# Shaping a nanobody against sirohydrochlorin ferrochelatase

The target is chloroplastic sirohydrochlorin ferrochelatase from Mesangiospermae.

Target sequence: MNSVPKPALGSETSWREDFAVGDKDAVVIVDHGSRRQESNLMLNDFVEMFRAKTSYSIVEAAHMELAEPTIKDAFGKCVQQGVSRVIVSPYFLSPGRHWKQDIPALAAEASKEHSNIPYIVTAPLGLHELMVDIMNDRIKYCLRHVAGDVDECTVCAGTGKCRLYS

Starting nanobody, numbered sequentially along the chain: QVQLVESGGGMVQPGGSLRLSCAASGFTVSEYFMSWVRRAPGKGPEWVSSIVRSWGETLYADSVKGRFTISRDNAKNTLYLQMNSLKPEDTALYYCAKKSYTSAGRMADWGQGTQVTVSS

This is the structural model for those sequences.
């Protein structure tokens, strides 16, 4: 069950309309993949968080290697849903070789298998300014916990890890 | 046989509070991405809140943020929605939803819903 797309508002951003996300776009969120199932399930959780908080109609998870769905599998699911463009978004902190070479190569192969469907590969999460805000938020919460002002956050709960060491 | 049973709805005046419960059977609540979704009269479904399988991170629609709190009690296998500062626009049928992944893809299970009515 997905919400309907929000009405388009005239955004004063620097984006041109022909590069905006539209109803015919799919987002493929890609991580490295892992032999550990728990790691791969976390990507599914993030995809659901992304779907819940945004208006993108079609969002698929993919793993670069070691697990299914692969990038090819995700492209196939997107094409089956009738999209005209695939946006490959790397869920990596570092740009590295995977972003520079591996993901572009795998996306190109997947596009070729699907009538050369247009695609783009966006930047990884990297050093985005919002990552600083996220880290600071984590720090502030844990400091409040150590000070006795709040209970452990959901990540630390039951572990005892969020404490002052000496 | 997955089953979700919502309860705790009712009539309340604006500014009031209600706590919704979703009793789950056939699965463990903490192993799945769980959500509250509502359907107001004459409208389609609207996502309200979710609790993430891993870590228990919580998410809220902008319209309810700061007023509603999602939680789960793993011992009772129950999902909750604490609703404070209720407004007439919160009037809706509230559903509990379980999201899961299978080899066939993503799927969702729904309860029957519990009615919340906010009016003078």
């Amino acid at each position: 069950m997905n919400s309907v797309p929000k009405p388009a508002l005239g955004s004063e951003t620097s984006w041109r309309e022909d590069f905006a996300v539209g109803d015919k776009d799919a987002v493929v969120i890609v991580d490295h993949g892992s032999r550990r199932q728990e790691s791969n399930l976390m990507l599914n959780d993030f995809v659901e968080m992304f779907r819940a908080k945004t208006s993108y109609s079609i969002v698929e998870a993919a793993h670069m290697e070691l697990a299914e769905p692969t990038i090819k599998d995700a492209f196939g699911k997107c094409v089956q849903q009738g999209v005209s463009r695939v946006i490959v978004s790397p869920y990596f902190l570092s740009p590295g070789r995977h972003w520079k070479q591996d993901i572009p190569a795998l996306a190109a192969e997947a596009s070729k298998e699907h009538s050369n469907i247009p695609y783009i590969v966006t930047a990884p999460l990297g050093l985005h300014e919002l990552m600083v805000d996220i880290m600071n938020d984590r720090i502030k919460y844990c400091l409040r916990h150590v000070a006795g002002d709040v209970d452990e956050c959901t990540v630390c709960a039951g572990t005892g890890k969020c404490r002052l060491y000496s | 046989q997955v089953q979700l049973v919502e309860s705790g709805g009712g009539m309340v005046q604006p500014g009031g509070s209600l706590r919704l419960s979703c009793a789950a059977s056939g699965f463990t609540v903490s192993e799945y991405f769980m959500s509250w979704v509502r359907r107001a009269p004459g409208k389609g479904p609207e996502w309200v809140s979710s609790i993430v399988r891993s870590w228990g991170e919580t998410l809220y629609a902008d319209s309810v943020k700061g007023r509603f709190t999602i939680s789960r009690d793993n011992a009772k296998n129950t999902l909750y929605l604490q609703m404070n500062s209720l407004k007439p626009e919160d009037t809706a049928l509230y559903y509990c939803a379980k999201k899961s992944y299978t080899s066939a893809g993503r799927m969702a299970d729904w309860g029957q819903g519990t009615q919340v009515t906010v009016s003078s």

All structures and binding effects described here are predicted by computation, and none has been measured.

## CDR3 beside target E48

The first variant combines K99V, T102S and A104S in the binder's CDR3. K99 lies against target E48 and forms a salt bridge with it, but also sits near the positive target R51. T102 and A104 make no lasting contact. The variant ranks better and becomes the best design so far.

V99 still touches E48. In the shifted pose, binder R106 comes to rest on E48 but loses its bonds to target V59 and E60, and binder Y101 loses its hydrogen bond to the backbone of target N44. Less repulsion from R51 may explain the gain, though the three mutations cannot be judged separately.

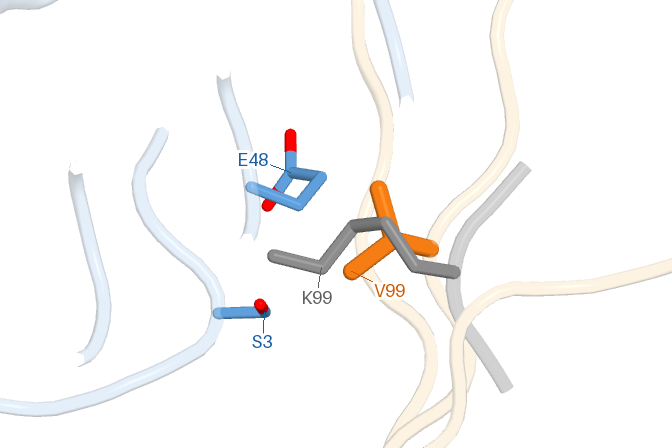
K99V near target S3 and E48, with the old side chain in gray, the new one in orange and target residues in blue. In every panel, a dashed line is a polar contact in that particular model; only those that persist from model to model count as bonds in the text.

## CDR2 facing target D45, M49 and T154

G56S adds a small side chain where the binder only grazes target T154. Predicted affinity is essentially unchanged, so G56 stays. The pose shifts, but serine is just as loosely in touch with T154, suggesting that its hydroxyl finds little to do.

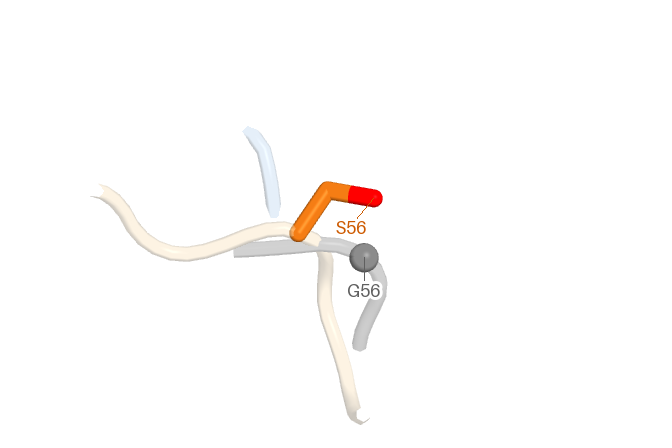
G56S, with no target residue near enough to be drawn.

R53H replaces a binder arginine that forms salt bridges with target E38 and D45 and rests against L41 and D45. The calculation strongly disfavors it. No reliable pose emerges, so the new contacts are unknown. Histidine is shorter and mostly uncharged, and probably cannot serve this acidic patch as arginine does.

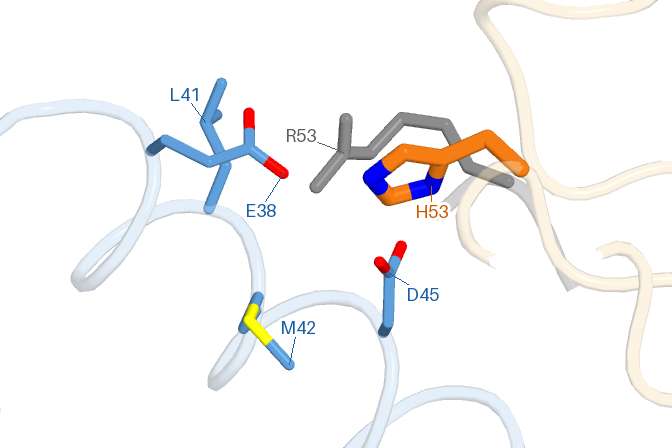
R53H laid onto the earlier design's pose, beside target E38, L41, M42 and D45.

W55Y and E57P come together with S104A in CDR3. Binder W55 leans on target M42 and V155 and has a backbone hydrogen bond with T154. Binder E57 also hydrogen-bonds to T154, while S104 has no stable partner. The variant ranks about the same and is not kept.

Y55 only brushes the tryptophan's partners, P57 settles against target M49, and binder S54 loses its hydrogen bonds to target D45. The gains and losses may cancel.

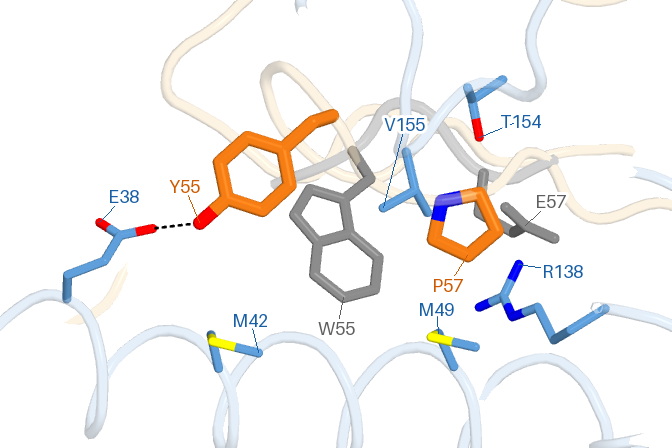
W55Y and E57P among target residues including M42, M49, T154 and V155.

W55E changes the same tryptophan alone, at its contact with target M42, T154 and V155. Predicted affinity decreases sharply, and the binder cannot be placed with confidence. Since tyrosine is tolerated, at least in combination, the likely problem is trading an aromatic ring for a negative charge beside nonpolar side chains.

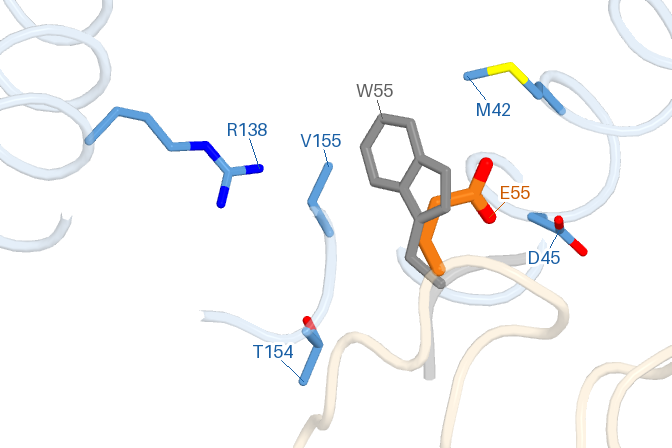
W55E with target M42, D45, R138, T154 and V155.

At the base of CDR2, S50L enlarges a serine that just reaches target A52. This variant ranks far worse and yields no dependable pose. There may be too little room for leucine here, although no modelled contacts confirm that.

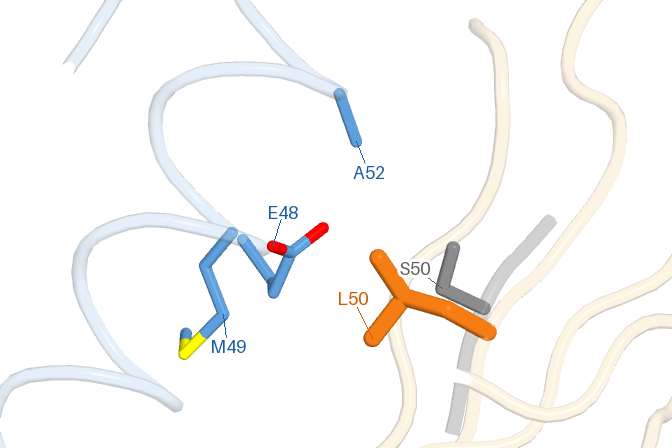
S50L near target E48, M49 and A52.

L59R puts a charged side chain in place of the binder leucine resting on target M49. It is predicted to destabilize the complex greatly, and the binding geometry becomes uncertain. Arginine probably spoils a hydrophobic contact, since burying its charge against methionine means shedding water with little in return.

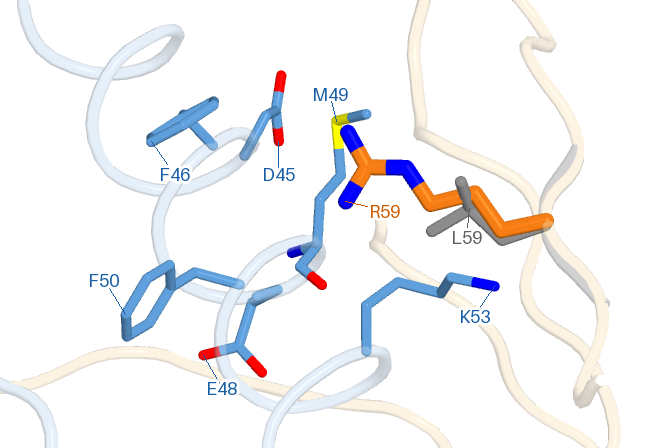
L59R laid onto the earlier design's pose, with target residues including F46, M49, F50 and K53.

S54E alters a binder serine that hydrogen-bonds to target D45, both by its side chain and through the backbone. The variant ranks worse, with no trustworthy pose to inspect. Glutamate would bring a negative charge close to target D45 and E38, so repulsion is a plausible cause.

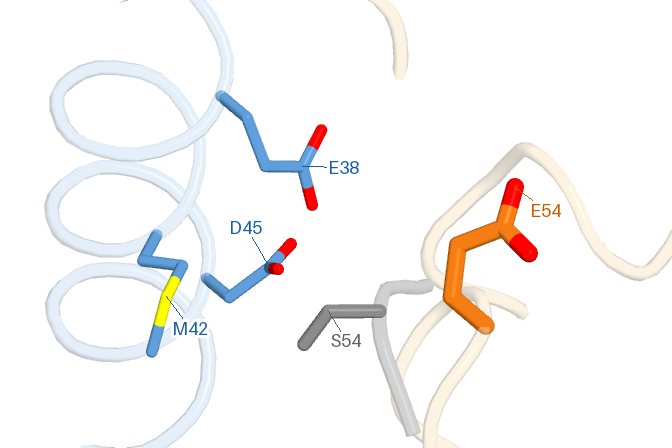
S54E beside target E38, M42 and D45.

E57T shortens and neutralizes the binder residue that hydrogen-bonds to target T154. Predicted affinity increases, and T57 joins the best design so far. The pose shifts, leaving threonine in only light contact with target M49 and T154. These contacts do not explain the gain, though removing an acid from a loop that faces acidic residues may help.

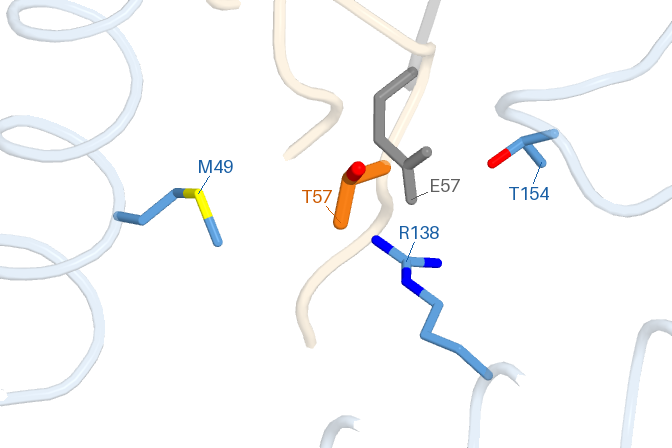
E57T with target M49, R138 and T154.

## CDR1 and CDR3 around target D45 and E48

In CDR1, F33N replaces a ring lying against target E48 and M49 with a small amide. The calculation favors this mutation, and it is carried forward.

N33 hydrogen-bonds to target D45 and still touches E48. As the pose adjusts, binder Y101 gains packing against target V47 and A61, and binder L59 against target A52. Binder W47 and Y60 let go of target K53, and binder W55 loses its backbone bond with target T154. The benefit may come from the new hydrogen bond, the new seating of the binder, or both.

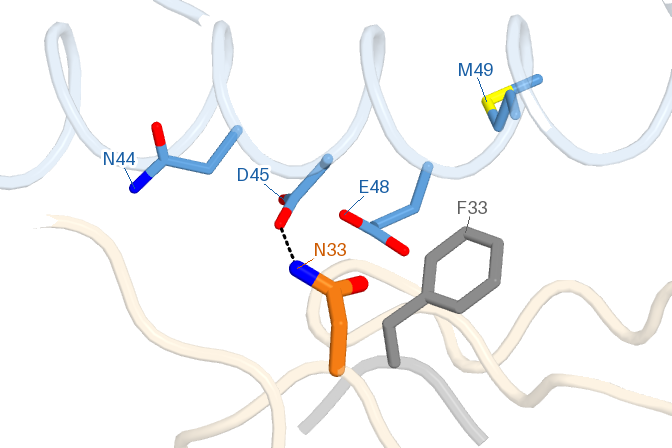
F33N among target N44, D45, E48 and M49.

The next variant carries V99R, S102M and S104K in CDR3. V99 sits against target E48, while S102 and S104 skim target P69 and K77, respectively. It ranks far worse than the best design so far.

R99 forms a salt bridge with E48, and M102 and K104 find no lasting partners. The packing that binder Y101 and L59 gained with F33N disappears, and the older contacts with target K53 and T154 return. No single mutation can be blamed, but this result and the earlier K99V variant both suggest that a long cation suits position 99 poorly, even when it makes a salt bridge.

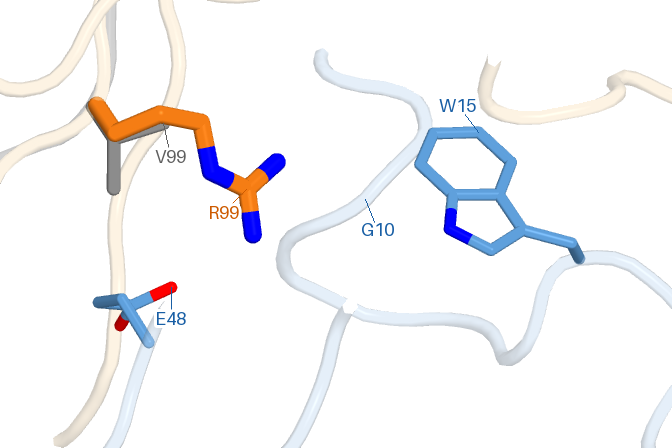
V99R with the old binder laid onto the new pose, near target G10, W15 and E48.

Y101S removes a CDR3 ring that lies across target N44, V47, A61 and P69 and hydrogen-bonds to E48. A large decrease in predicted affinity follows. Serine scarcely reaches E48, and binder L59, V99 and R106 also lose contacts as the pose moves. The tyrosine appears both to cover a broad patch and to hold the binder in position.

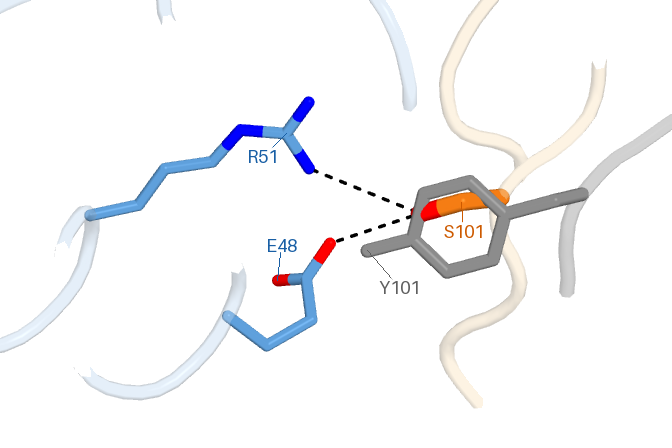
Y101S with the old binder laid onto the new pose, beside target E48 and R51.

## CDR2 and CDR3 along target E38, D45, R51 and K77

R53K keeps the positive charge of the CDR2 arginine that pairs with target E38 and D45 and leans on L41. The mutation is strongly disfavored by the calculation, and no reliable pose is found. Taken with R53H, this suggests that charge alone is insufficient. The site probably needs the reach and the broad hydrogen-bonding group of arginine.

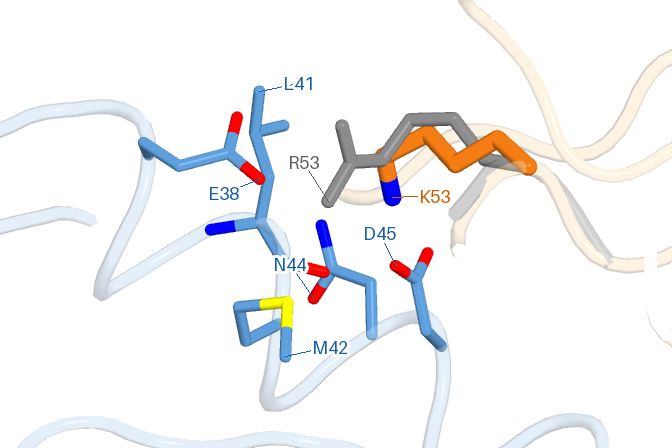
R53K laid onto the earlier design's pose, with target E38, L41, M42, N44 and D45.

S104F and M107D change two CDR3 residues that each lightly touch target K77. The ranking hardly moves, and neither is kept. D107 forms a salt bridge with K77, F104 remains a marginal contact, and binder Y101 loses its packing against target P69. That loss may offset the salt bridge, or an ion pair at the edge of the interface may simply be worth little.

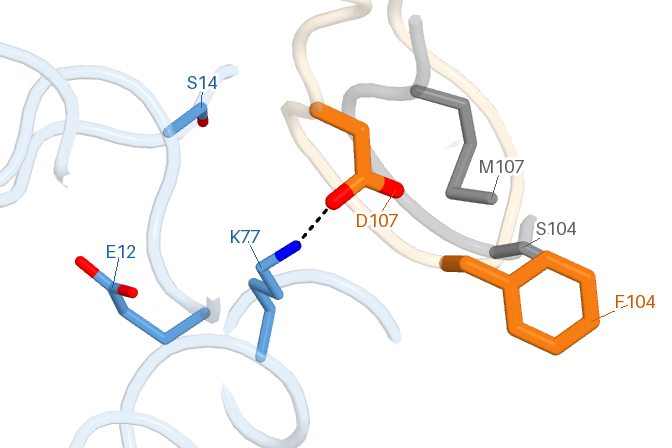
M107D and S104F near target E12, S14 and K77.

R106Y replaces a CDR3 arginine that forms a salt bridge with target E48, lies against the like-charged R51, and has backbone hydrogen bonds with E60 and K77. The variant is predicted to destabilize the complex severely.

Tyrosine keeps the contacts with R51 and E60 but not those with E48 and K77, and binder Y101 slips off target A61 and P69. The arginine's polar network seems to be worth much more than any relief from repulsion by R51.

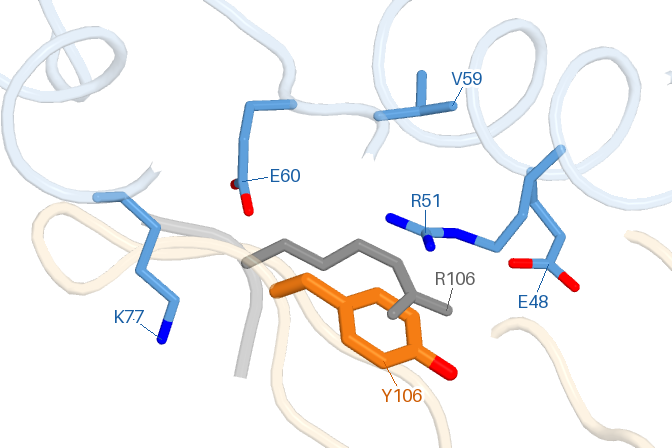
R106Y among target E48, R51, V59, E60 and K77.

S54I in CDR2 is paired with S104K in CDR3. S54 hydrogen-bonds to target D45, and S104 grazes target K77. Predicted affinity increases, making this the best design so far.

I54 gives up the hydrogen bonds and nestles against target M42 and D45, while binder W55 loses its own packing with M42. K104 makes only glancing contact with K77. Isoleucine is the likelier contributor, although it is not tested alone. In this light, the S54E result probably reflects the added charge more than the loss of serine.

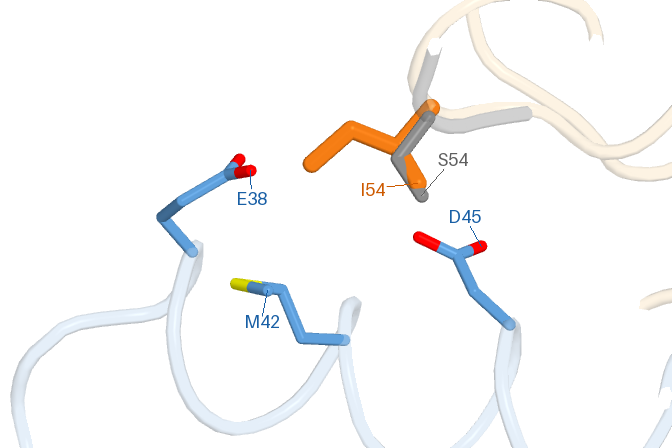
S54I beside target E38, M42 and D45.

V52D puts an acid in place of the CDR2 valine resting against target D45. The variant ranks far worse, and its pose is too uncertain to read. Repulsion between neighboring carboxylates, along with the loss of a nonpolar surface, is the likely reason.

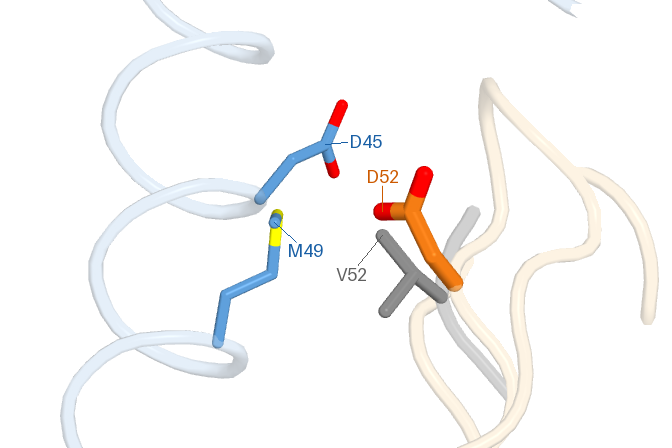
V52D laid onto the earlier design's pose, near target D45 and M49.

## The whole interface

The best design overall carries F33N, S54I, E57T, K99V, T102S and A104K relative to the starting nanobody. It ranks far better than the start, and its interface is predicted with confidence.

Final sequence: QVQLVESGGGMVQPGGSLRLSCAASGFTVSEYNMSWVRRAPGKGPEWVSSIVRIWGTTLYADSVKGRFTISRDNAKNTLYLQMNSLKPEDTALYYCAKVSYSSKGRMADWGQGTQVTVSS

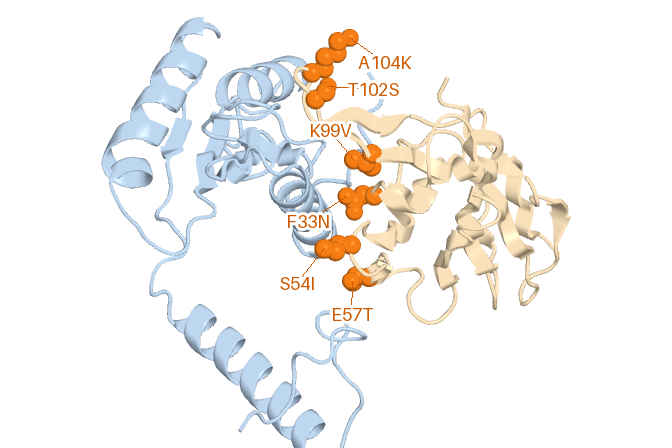
The final complex, with the target in pale blue, the binder in pale orange and side chains that differ from the start as orange spheres.

The predictions favor a binder built around the target's acidic E38, D45 and E48. Arginine at binder position 53 pairs with E38 and D45, and neither lysine nor histidine substitutes for it. Arginine at 106 pairs with E48, and tyrosine at 101 hydrogen-bonds to the same acid while covering target N44, V47, A61 and P69.

Around these anchors, the calculation prefers uncharged side chains on the binder: asparagine at 33 to hydrogen-bond with target D45, threonine at 57 and, judging from combined mutations, valine at 99 and isoleucine at 54. It also favors keeping valine at 52, an aromatic ring at 55 near target V155, and leucine at 59 against target M49 and A52.

The changes predicted to hurt are acids at binder positions 52, 54 and 55, arginine at 59, a bulky leucine at 50, a small serine at 101 and probably a long cation at 99. Positions 56, 102 and 104 make little contact and appear to offer less. A new salt bridge is no assurance of higher predicted affinity against this target, particularly when the packing of binder Y101 is lost along the way.